The binder, an antibody Fv, covers a surface of the DUF2551 domain-containing protein made up of a short loop, the helices on either side of it, and a neighbouring loop and helix. It also reaches toward the target's C-terminal tail. Every structure and every effect on binding described here is computed, not measured in an experiment.

Target sequence: MGSIRSKIKSRVEKFIEVDSTGYRRAILCIFIKVKKATIDELHEMLGKKYNVSRNTVASMVGYIHSKLGILRSHKESYKTPMVYTLREEYLDLLMKVVNTPPESSNDAIA

Starting design: VH: QVQLKESGPGLVAPSQSLSITCTVSGFSLTSHWFHWVRQPPGKGLEWLGIIRYRGSKGYDSALMSRLSISKDNSKSQVFLKMNSLQSTDTAMYYCASSNWTSGNAFQYWGQGTLVTVSA VL: DVLMTQTPLSLPVSLGDQASISCRSSQIVKDEFGVNLLEWYLQKPGQSPKLLIYKASNRASGVPDRFSGSGSGTDFTLKISGVEAEDLGVYYCFQILGSTFTFGGGTQLEIK

The two are predicted to dock like this:
């Protein structure tokens, strides 16, 4: 059984490995850069490169928060938007998984 | 500049195995997904399988028992192996790739290599 | 496995006509975030396929405005307004949901 960090690493790897749209890696790259954002801010930043709806962005952020476990969320008040913040202890892990190419594959057939 | 080039055996006897190599230049294999696609003469395109940048794979379910896709990042090569060949496996075989952040399946295509399965 | 059924199999047209090609999937090809993972390709004789439309309705770079994609879930349509000679060839839909991907059977766009 792996550590909590090892489990989170595996979840992030799987999340981006099957990313047919490119949205998943792009949103993680944004969190690495800006550390925290609202859904509207993420939608605006993704919209510079992608034609993606706000609802899709909200769904992805919700998944990243609840299933990957790398974000925390808070509101300043009932009337302000939810702010999602990258958990500091996972920044280095996320940078390695998202920005660093994987090591060579040993699946080669001679 | 980007190039994918397939190299295969040309003619193969029935019941034998097929091995095709896709040699890649112009980018690292770790930045792209790679697909194998075939097209029997006069027929439509058939997707065979994918190997993603971290090595995870997917195969057409009807063919998966006979297919193996692999890669060697250091040699910039992607491999297709298919066992138990029949005449219906005669086709043009393509490798194709896309940057895994591009949002589409096929950004670059090789020119293909014809494989004929005949006694 | 997702079956992709294209109709018609052959579509004869005169230049300048509107063409409409249907693609139906046996399962919803929308991901858990609501994105339609459906592409359209054109293959001209002797050439590799060229991307026309991705995510059901987005034109790829350099694709003329006369191409439009629509639909969601299981039913998708490619429309070509004012068919030109360069548009002739075989059109394929392609689904990319999950780890097993599927081409449609193809629709040949040809001159009457």

Numbering runs sequentially along each chain, not by an antibody scheme. Each variant is made from the template, meaning the best design so far, and is compared with it. The starting design is the first template.

Heavy-chain R52H/light-chain L37I replaces a CDR-H2 arginine that hydrogen-bonds to the backbone of target E17 and lies against E17 and V18, along with a CDR-L1 leucine resting on target S20. Set against the template, the variant is predicted to bind more weakly. It has no reliable modelled placement, so its contacts are unknown, but histidine may be too short to reach the backbone as arginine does.

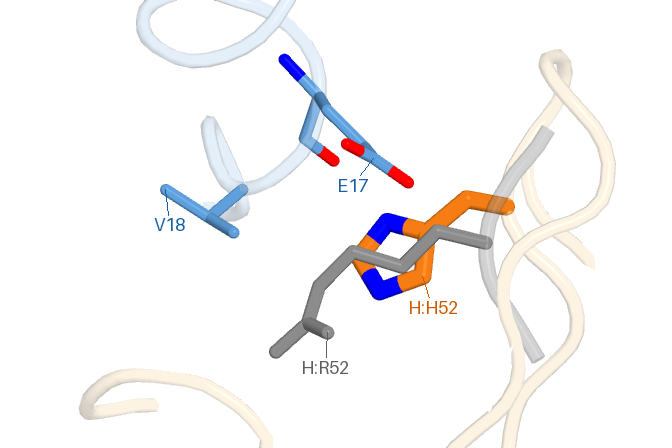
Heavy-chain R52H beside target E17 and V18, with the old side chain gray, the new one orange and target residues blue. Throughout, dashed lines are the polar contacts of just the one model drawn; a bond that most other predictions lack is treated as absent in the text.

In heavy-chain W33N/R54K, the outgoing CDR-H1 tryptophan covers target D19 and S20, while the CDR-H2 arginine touches target P102 and E17, bonding to the latter through its own backbone. The predicted verdict is a loss. How the variant sits is uncertain. A small polar asparagine probably cannot replace the broad indole face, though the lysine may share the blame.

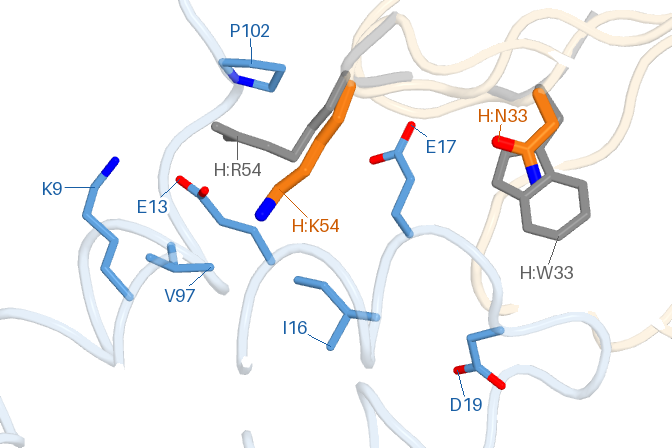
Heavy-chain W33N/R54K laid onto the template's pose, near target E13, E17, D19 and P102.

Heavy-chain Y53P/T101R alters a CDR-H2 tyrosine lying against target P102 and a CDR-H3 threonine whose backbone hydrogen-bonds to target Y50. This variant is expected to show weaker binding than the template. No dependable pose emerges. Proline could distort CDR-H2, and arginine would bring positive charge close to target R25 and K49.

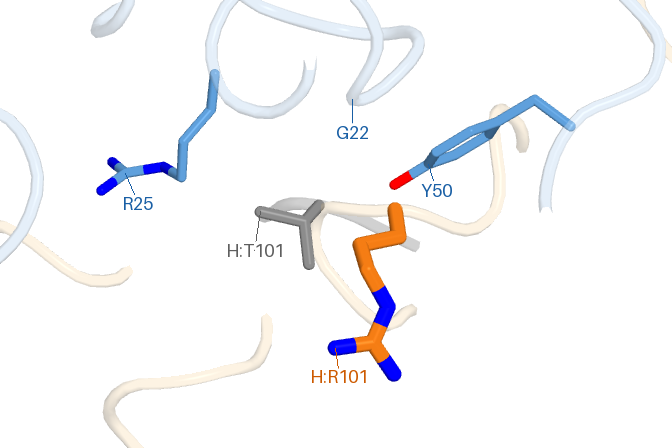
Heavy-chain T101R with target G22, R25 and Y50.

Heavy-chain W100I/N104I makes two changes in CDR-H3, where the tryptophan leans on target R25 and the asparagine only grazes target S20. The prediction flags this pair as probably much tighter than the template. Heavy-chain I100 still leans on target R25, and heavy-chain I104 remains at the fringe of target S20, so the contacts do not explain the gain. Compact, branched side chains may suit the loop's shape better. Both changes enter the template.

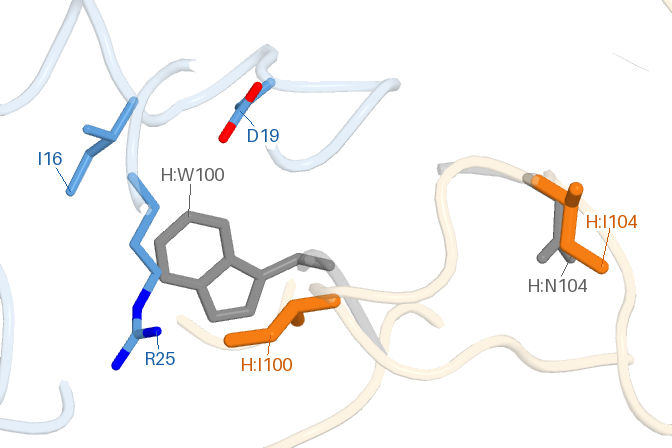
Heavy-chain W100I/N104I with target I16, D19 and R25.

Heavy-chain N99S/I100Y changes a CDR-H3 asparagine with no lasting target contact and the new isoleucine against target R25. Following these changes, the binder is predicted to hold the target less tightly. The tyrosine both touches and hydrogen-bonds to target R25, so an added bond does not guarantee a better interface. A bulky ring may fit poorly here, or the asparagine may have supported the loop.

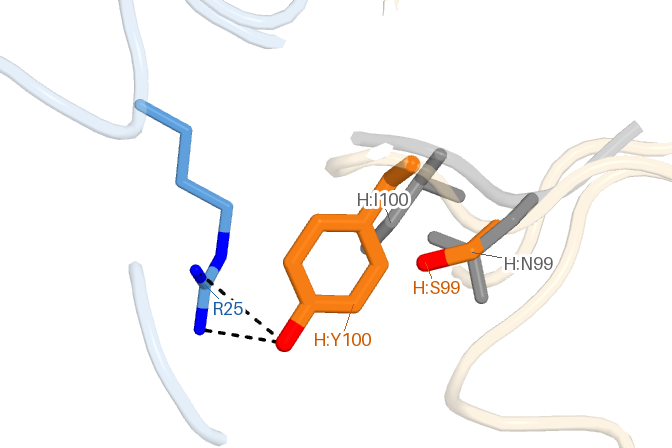
Heavy-chain N99S/I100Y with target R25.

Light-chain F33L/I96L involves a CDR-L1 phenylalanine nestled among target F15, R24, S59, M60 and Y63, with its backbone bonded to target T56. The CDR-L3 isoleucine touches target S20 and makes a backbone hydrogen bond to it. Versus the template, the variant is predicted to bind far worse, and it cannot be placed with confidence. Leucine may underfill the phenylalanine's partly aromatic pocket, although the two changes are not separated here.

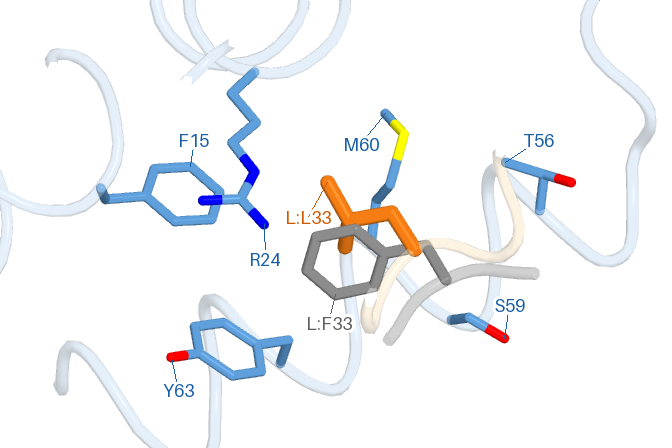
Light-chain F33L among target F15, R24, M60 and Y63.

Heavy-chain T101N/light-chain F33L pairs the same pocket change with replacement of the threonine, which in this template hydrogen-bonds to target K49 and, through its backbone, to target Y50. Compared with the template, modelled binding is far weaker. The binding mode is again unresolved. Two large losses sharing light-chain F33L cast suspicion on removing the ring, without isolating it.

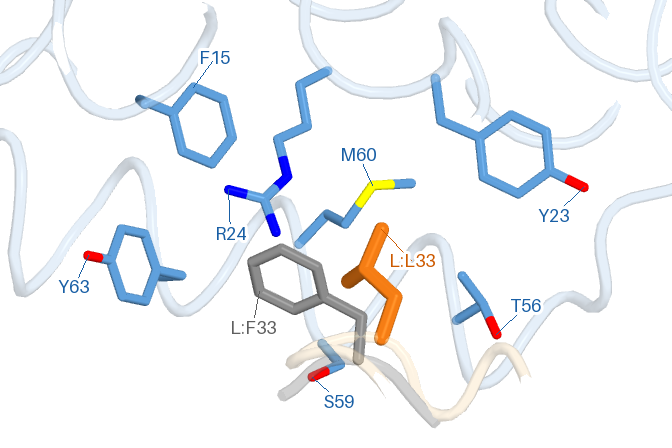
Light-chain F33L laid onto the template's pose, near target F15, Y23, M60 and Y63.

Heavy-chain T101G/I104S trims both the threonine bonded to target K49 and Y50 and the isoleucine that brushes target S20. The computed verdict is a large loss. Glycine keeps the backbone bond to target Y50 but drops the bond to K49, serine still brushes target S20, and heavy-chain G103 gains a backbone-to-backbone bond with target T21. The missing side-chain bond and a floppier CDR-H3 may outweigh that addition.

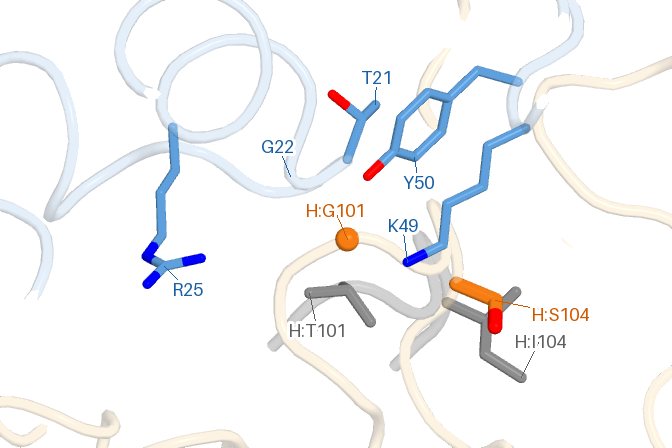
Heavy-chain T101G/I104S with target T21, R25, K49 and Y50.

Heavy-chain Y53R/G103A concerns two glancing contacts: the tyrosine now skims target I16, R25 and P102, and the CDR-H3 glycine skims target S20 and T21. The variant is expected to show much weaker binding than the template. Its position on the target is unclear. Target R25 may repel the arginine, or CDR-H3 may need glycine's small size and backbone freedom.

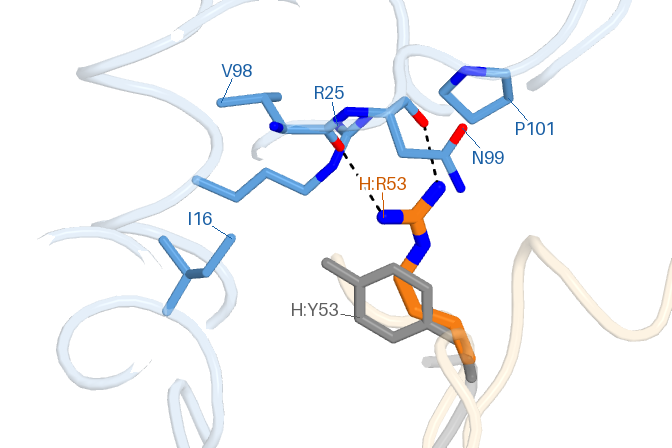
Heavy-chain Y53R near target I16, R25, V98 and P101.

Heavy-chain W33R/T101A exchanges the tryptophan spread over target V18, D19 and S20, and the threonine bonded to target K49 and Y50. It is flagged in the prediction as probably looser than the template. Arginine hydrogen-bonds to the backbone of target D19 but does not reproduce the ring's packing, while alanine retains only the backbone bond to target Y50. Either missing interaction could account for the decline.

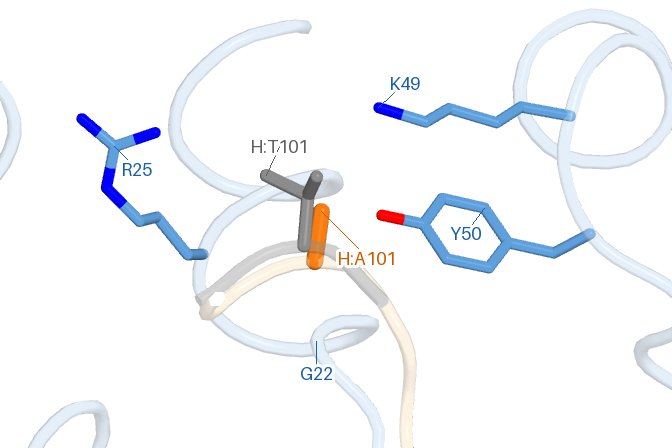
Heavy-chain T101A with target G22, R25, K49 and Y50.

Heavy-chain T101V/G103L puts hydrophobic side chains in place of that same threonine and the glycine beside target S20 and T21. With these changes, the binder is predicted to bind much less tightly. No trustworthy complex results. Valine has threonine's shape without its hydrogen-bonding hydroxyl, and leucine may crowd the target loop, which would fit the earlier loss involving heavy-chain G103A.

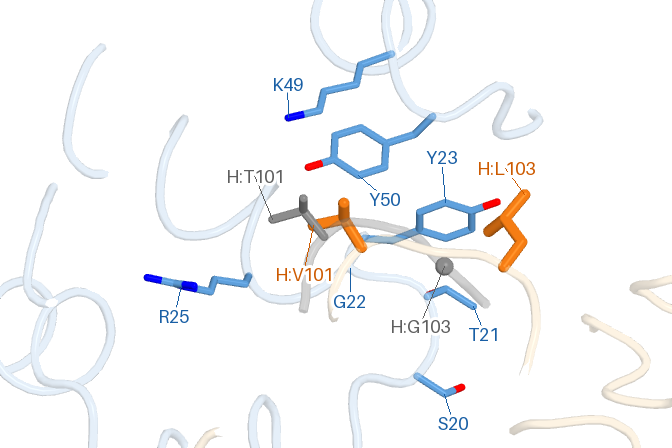
Heavy-chain T101V/G103L with target S20, T21, K49 and Y50.

Heavy-chain I100L/light-chain L37D swaps the isoleucine on target R25 for its isomer and the leucine on target S20 for an acid. Versus the template, computed binding is far worse. The contacts cannot be read reliably. Burying a carboxylate near target S20 and its acidic neighbour D19 is plausibly costly, though the altered branching in CDR-H3 may matter too.

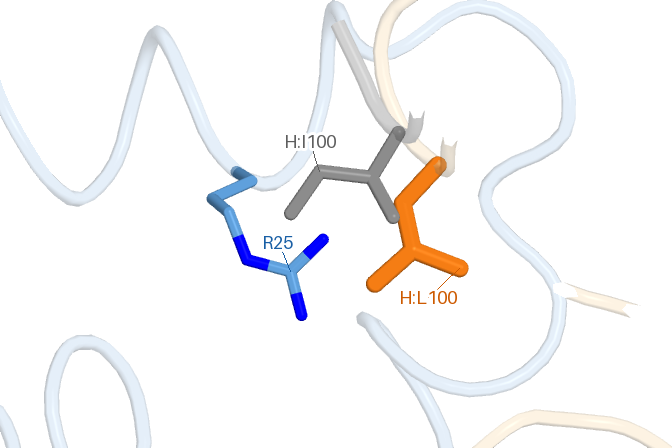
Heavy-chain I100L beside target R25.

Heavy-chain S56R/light-chain F33W enlarges a CDR-H2 serine that touches and hydrogen-bonds to target E17, as well as the phenylalanine among target F15, M60 and Y63. Next to the template, the variant is predicted to bind far more weakly. It settles into no convincing pose. Tryptophan may overfill the pocket, and arginine, despite a charge that complements target E17, may be too long for the serine's place.

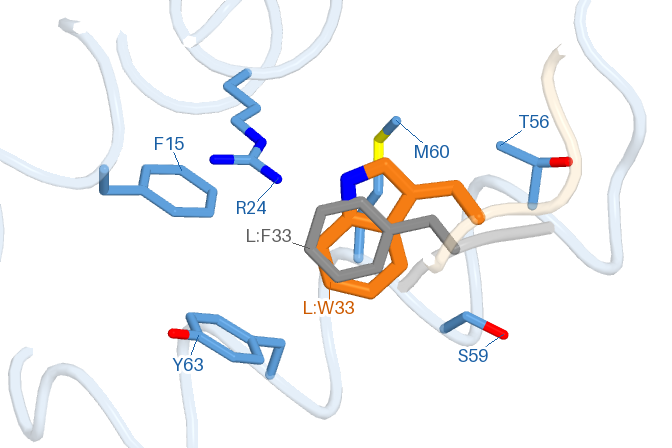
Light-chain F33W among target F15, R24, M60 and Y63.

Heavy-chain T101E/light-chain T100V replaces two threonines, the first bonded to target K49 and Y50 and the second, in CDR-L3, making no consistent target contact. The predicted verdict is a gain, and both changes join the template. Glutamate forms salt bridges with target R25 and K49 while keeping the backbone bond to target Y50. The pose shifts, bringing light-chain K55 against target T21. Heavy-chain R54 and S56 lose their packing on target P102 and E17, respectively, and heavy-chain K57 loses a salt bridge to target D107. Matching an acid to a basic patch is the likeliest benefit, although the valine could help indirectly.

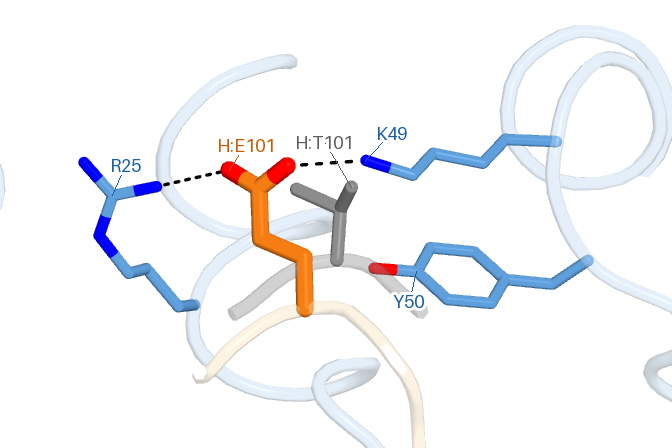
Heavy-chain T101E with target R25, K49 and Y50.

Heavy-chain W33Y/R52Y substitutes tyrosine for both the tryptophan on target D19 and S20 and the arginine bonded to the backbone of target E17. The variant is expected to bind about on par with the template, which stays unchanged. Heavy-chain Y33 hydrogen-bonds to the backbone of target D19, and heavy-chain Y52 rests on target V18. A shift in pose restores the packing of heavy-chain R54 on target P102 and of heavy-chain S56 on target E17. The new contacts seem to balance those given up.

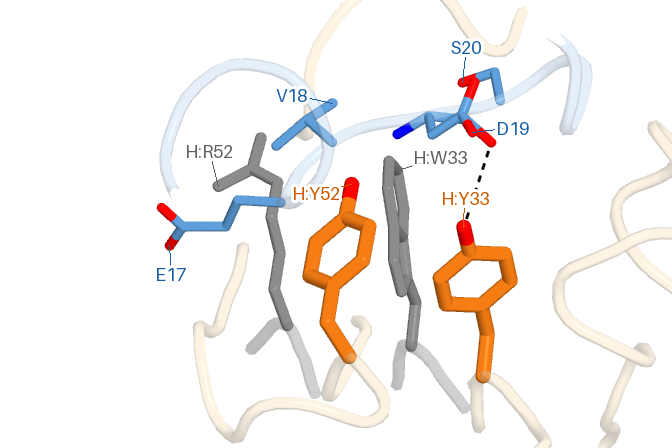
Heavy-chain W33Y/R52Y with target E17, V18, D19 and S20.

Light-chain F33H/L37S makes two CDR-L1 positions polar: the phenylalanine enclosed by target F15, M60 and Y63, and the leucine on target S20. Modelling flags it as probably far looser than the template. Its docking is too uncertain to interpret. Histidine keeps a ring but is smaller and more polar, so it may suit the pocket poorly, while serine offers little surface for packing.

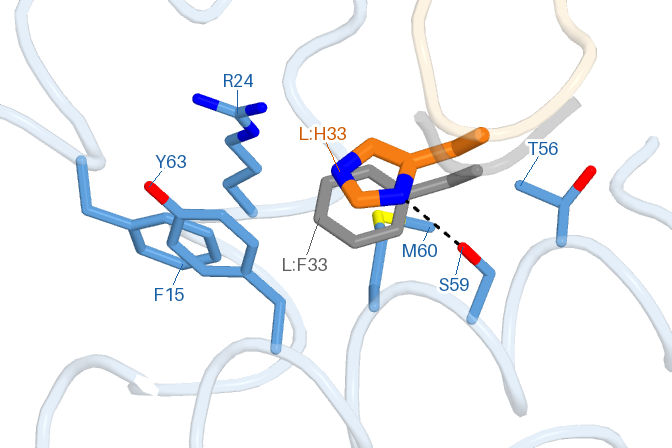
Light-chain F33H among target F15, R24, M60 and Y63.

Light-chain K55P/I96L changes a CDR-L2 lysine that lies along target T21 and Y23 and hydrogen-bonds to Y23, together with the isoleucine on target S20. Following these changes, the binder is predicted to hold the target more tightly, and both are kept. Proline meets target N51 through packing and a backbone hydrogen bond, while leucine preserves the contacts with target S20. That tolerance further implicates light-chain F33L in the earlier F33L/I96L loss.

The pose shifts as well. Heavy-chain W33 moves off target D19 onto T21 and G22, and heavy-chain R52 gains a salt bridge with target E17. Heavy-chain E101 loses its bridge to target K49, and light-chain L37 leaves target S20. The benefit may come from this overall reseating more than from any single contact.

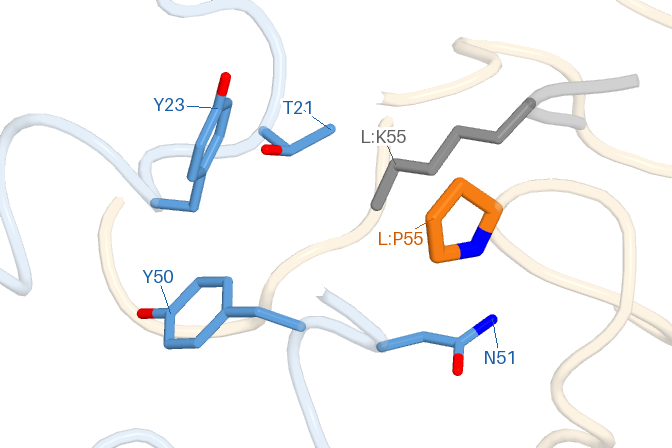
Light-chain K55P with target T21, Y23, Y50 and N51.

The best design overall carries heavy-chain W100I/T101E/N104I and light-chain K55P/I96L/T100V. It is predicted to bind far better than the starting design, and its interface is modelled with confidence.

Final design: VH: QVQLKESGPGLVAPSQSLSITCTVSGFSLTSHWFHWVRQPPGKGLEWLGIIRYRGSKGYDSALMSRLSISKDNSKSQVFLKMNSLQSTDTAMYYCASSNIESGIAFQYWGQGTLVTVSA VL: DVLMTQTPLSLPVSLGDQASISCRSSQIVKDEFGVNLLEWYLQKPGQSPKLLIYPASNRASGVPDRFSGSGSGTDFTLKISGVEAEDLGVYYCFQLLGSVFTFGGGTQLEIK

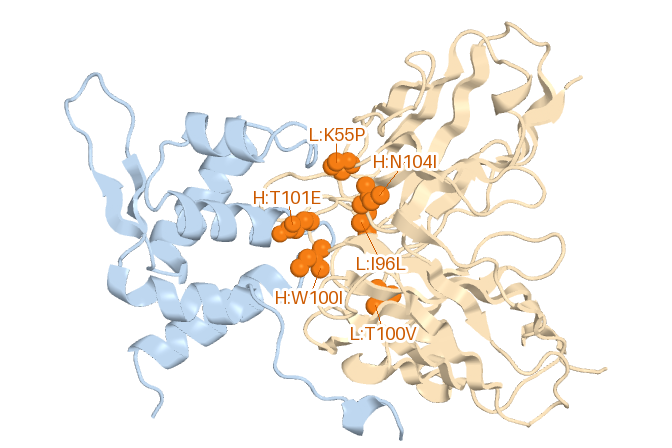
The whole final complex, with the target pale blue, the binder pale orange and side chains that differ from the start as orange spheres.

For this target, the predictions favor a binder that combines close packing with matched charges, with the caveat that every change was tried as part of a pair. Light-chain position 33 is best served by phenylalanine, in the pocket formed by target F15, R24, S59, M60 and Y63. The target loop around S20 takes an aromatic ring at heavy-chain position 33 and an aliphatic side chain at light-chain position 96, supported by light-chain F101. Target R25 is met by isoleucine at heavy-chain position 100 and glutamate at 101, and target R24 by the acidic light-chain D31 and E32. In return, heavy-chain R52 and R54 bridge to target E17 and E13, with the small heavy-chain S56 adding a hydrogen bond to target E17. Light-chain P55, S57 and N58 gather around target N51.

The predictions argue against leucine, histidine or tryptophan at light-chain position 33, polar residues at light-chain position 37, bulky rings at heavy-chain position 100, and replacing heavy-chain G103. They also discourage giving up aromatic packing merely to gain a hydrogen bond, or placing positive charge beside target R25 and K49.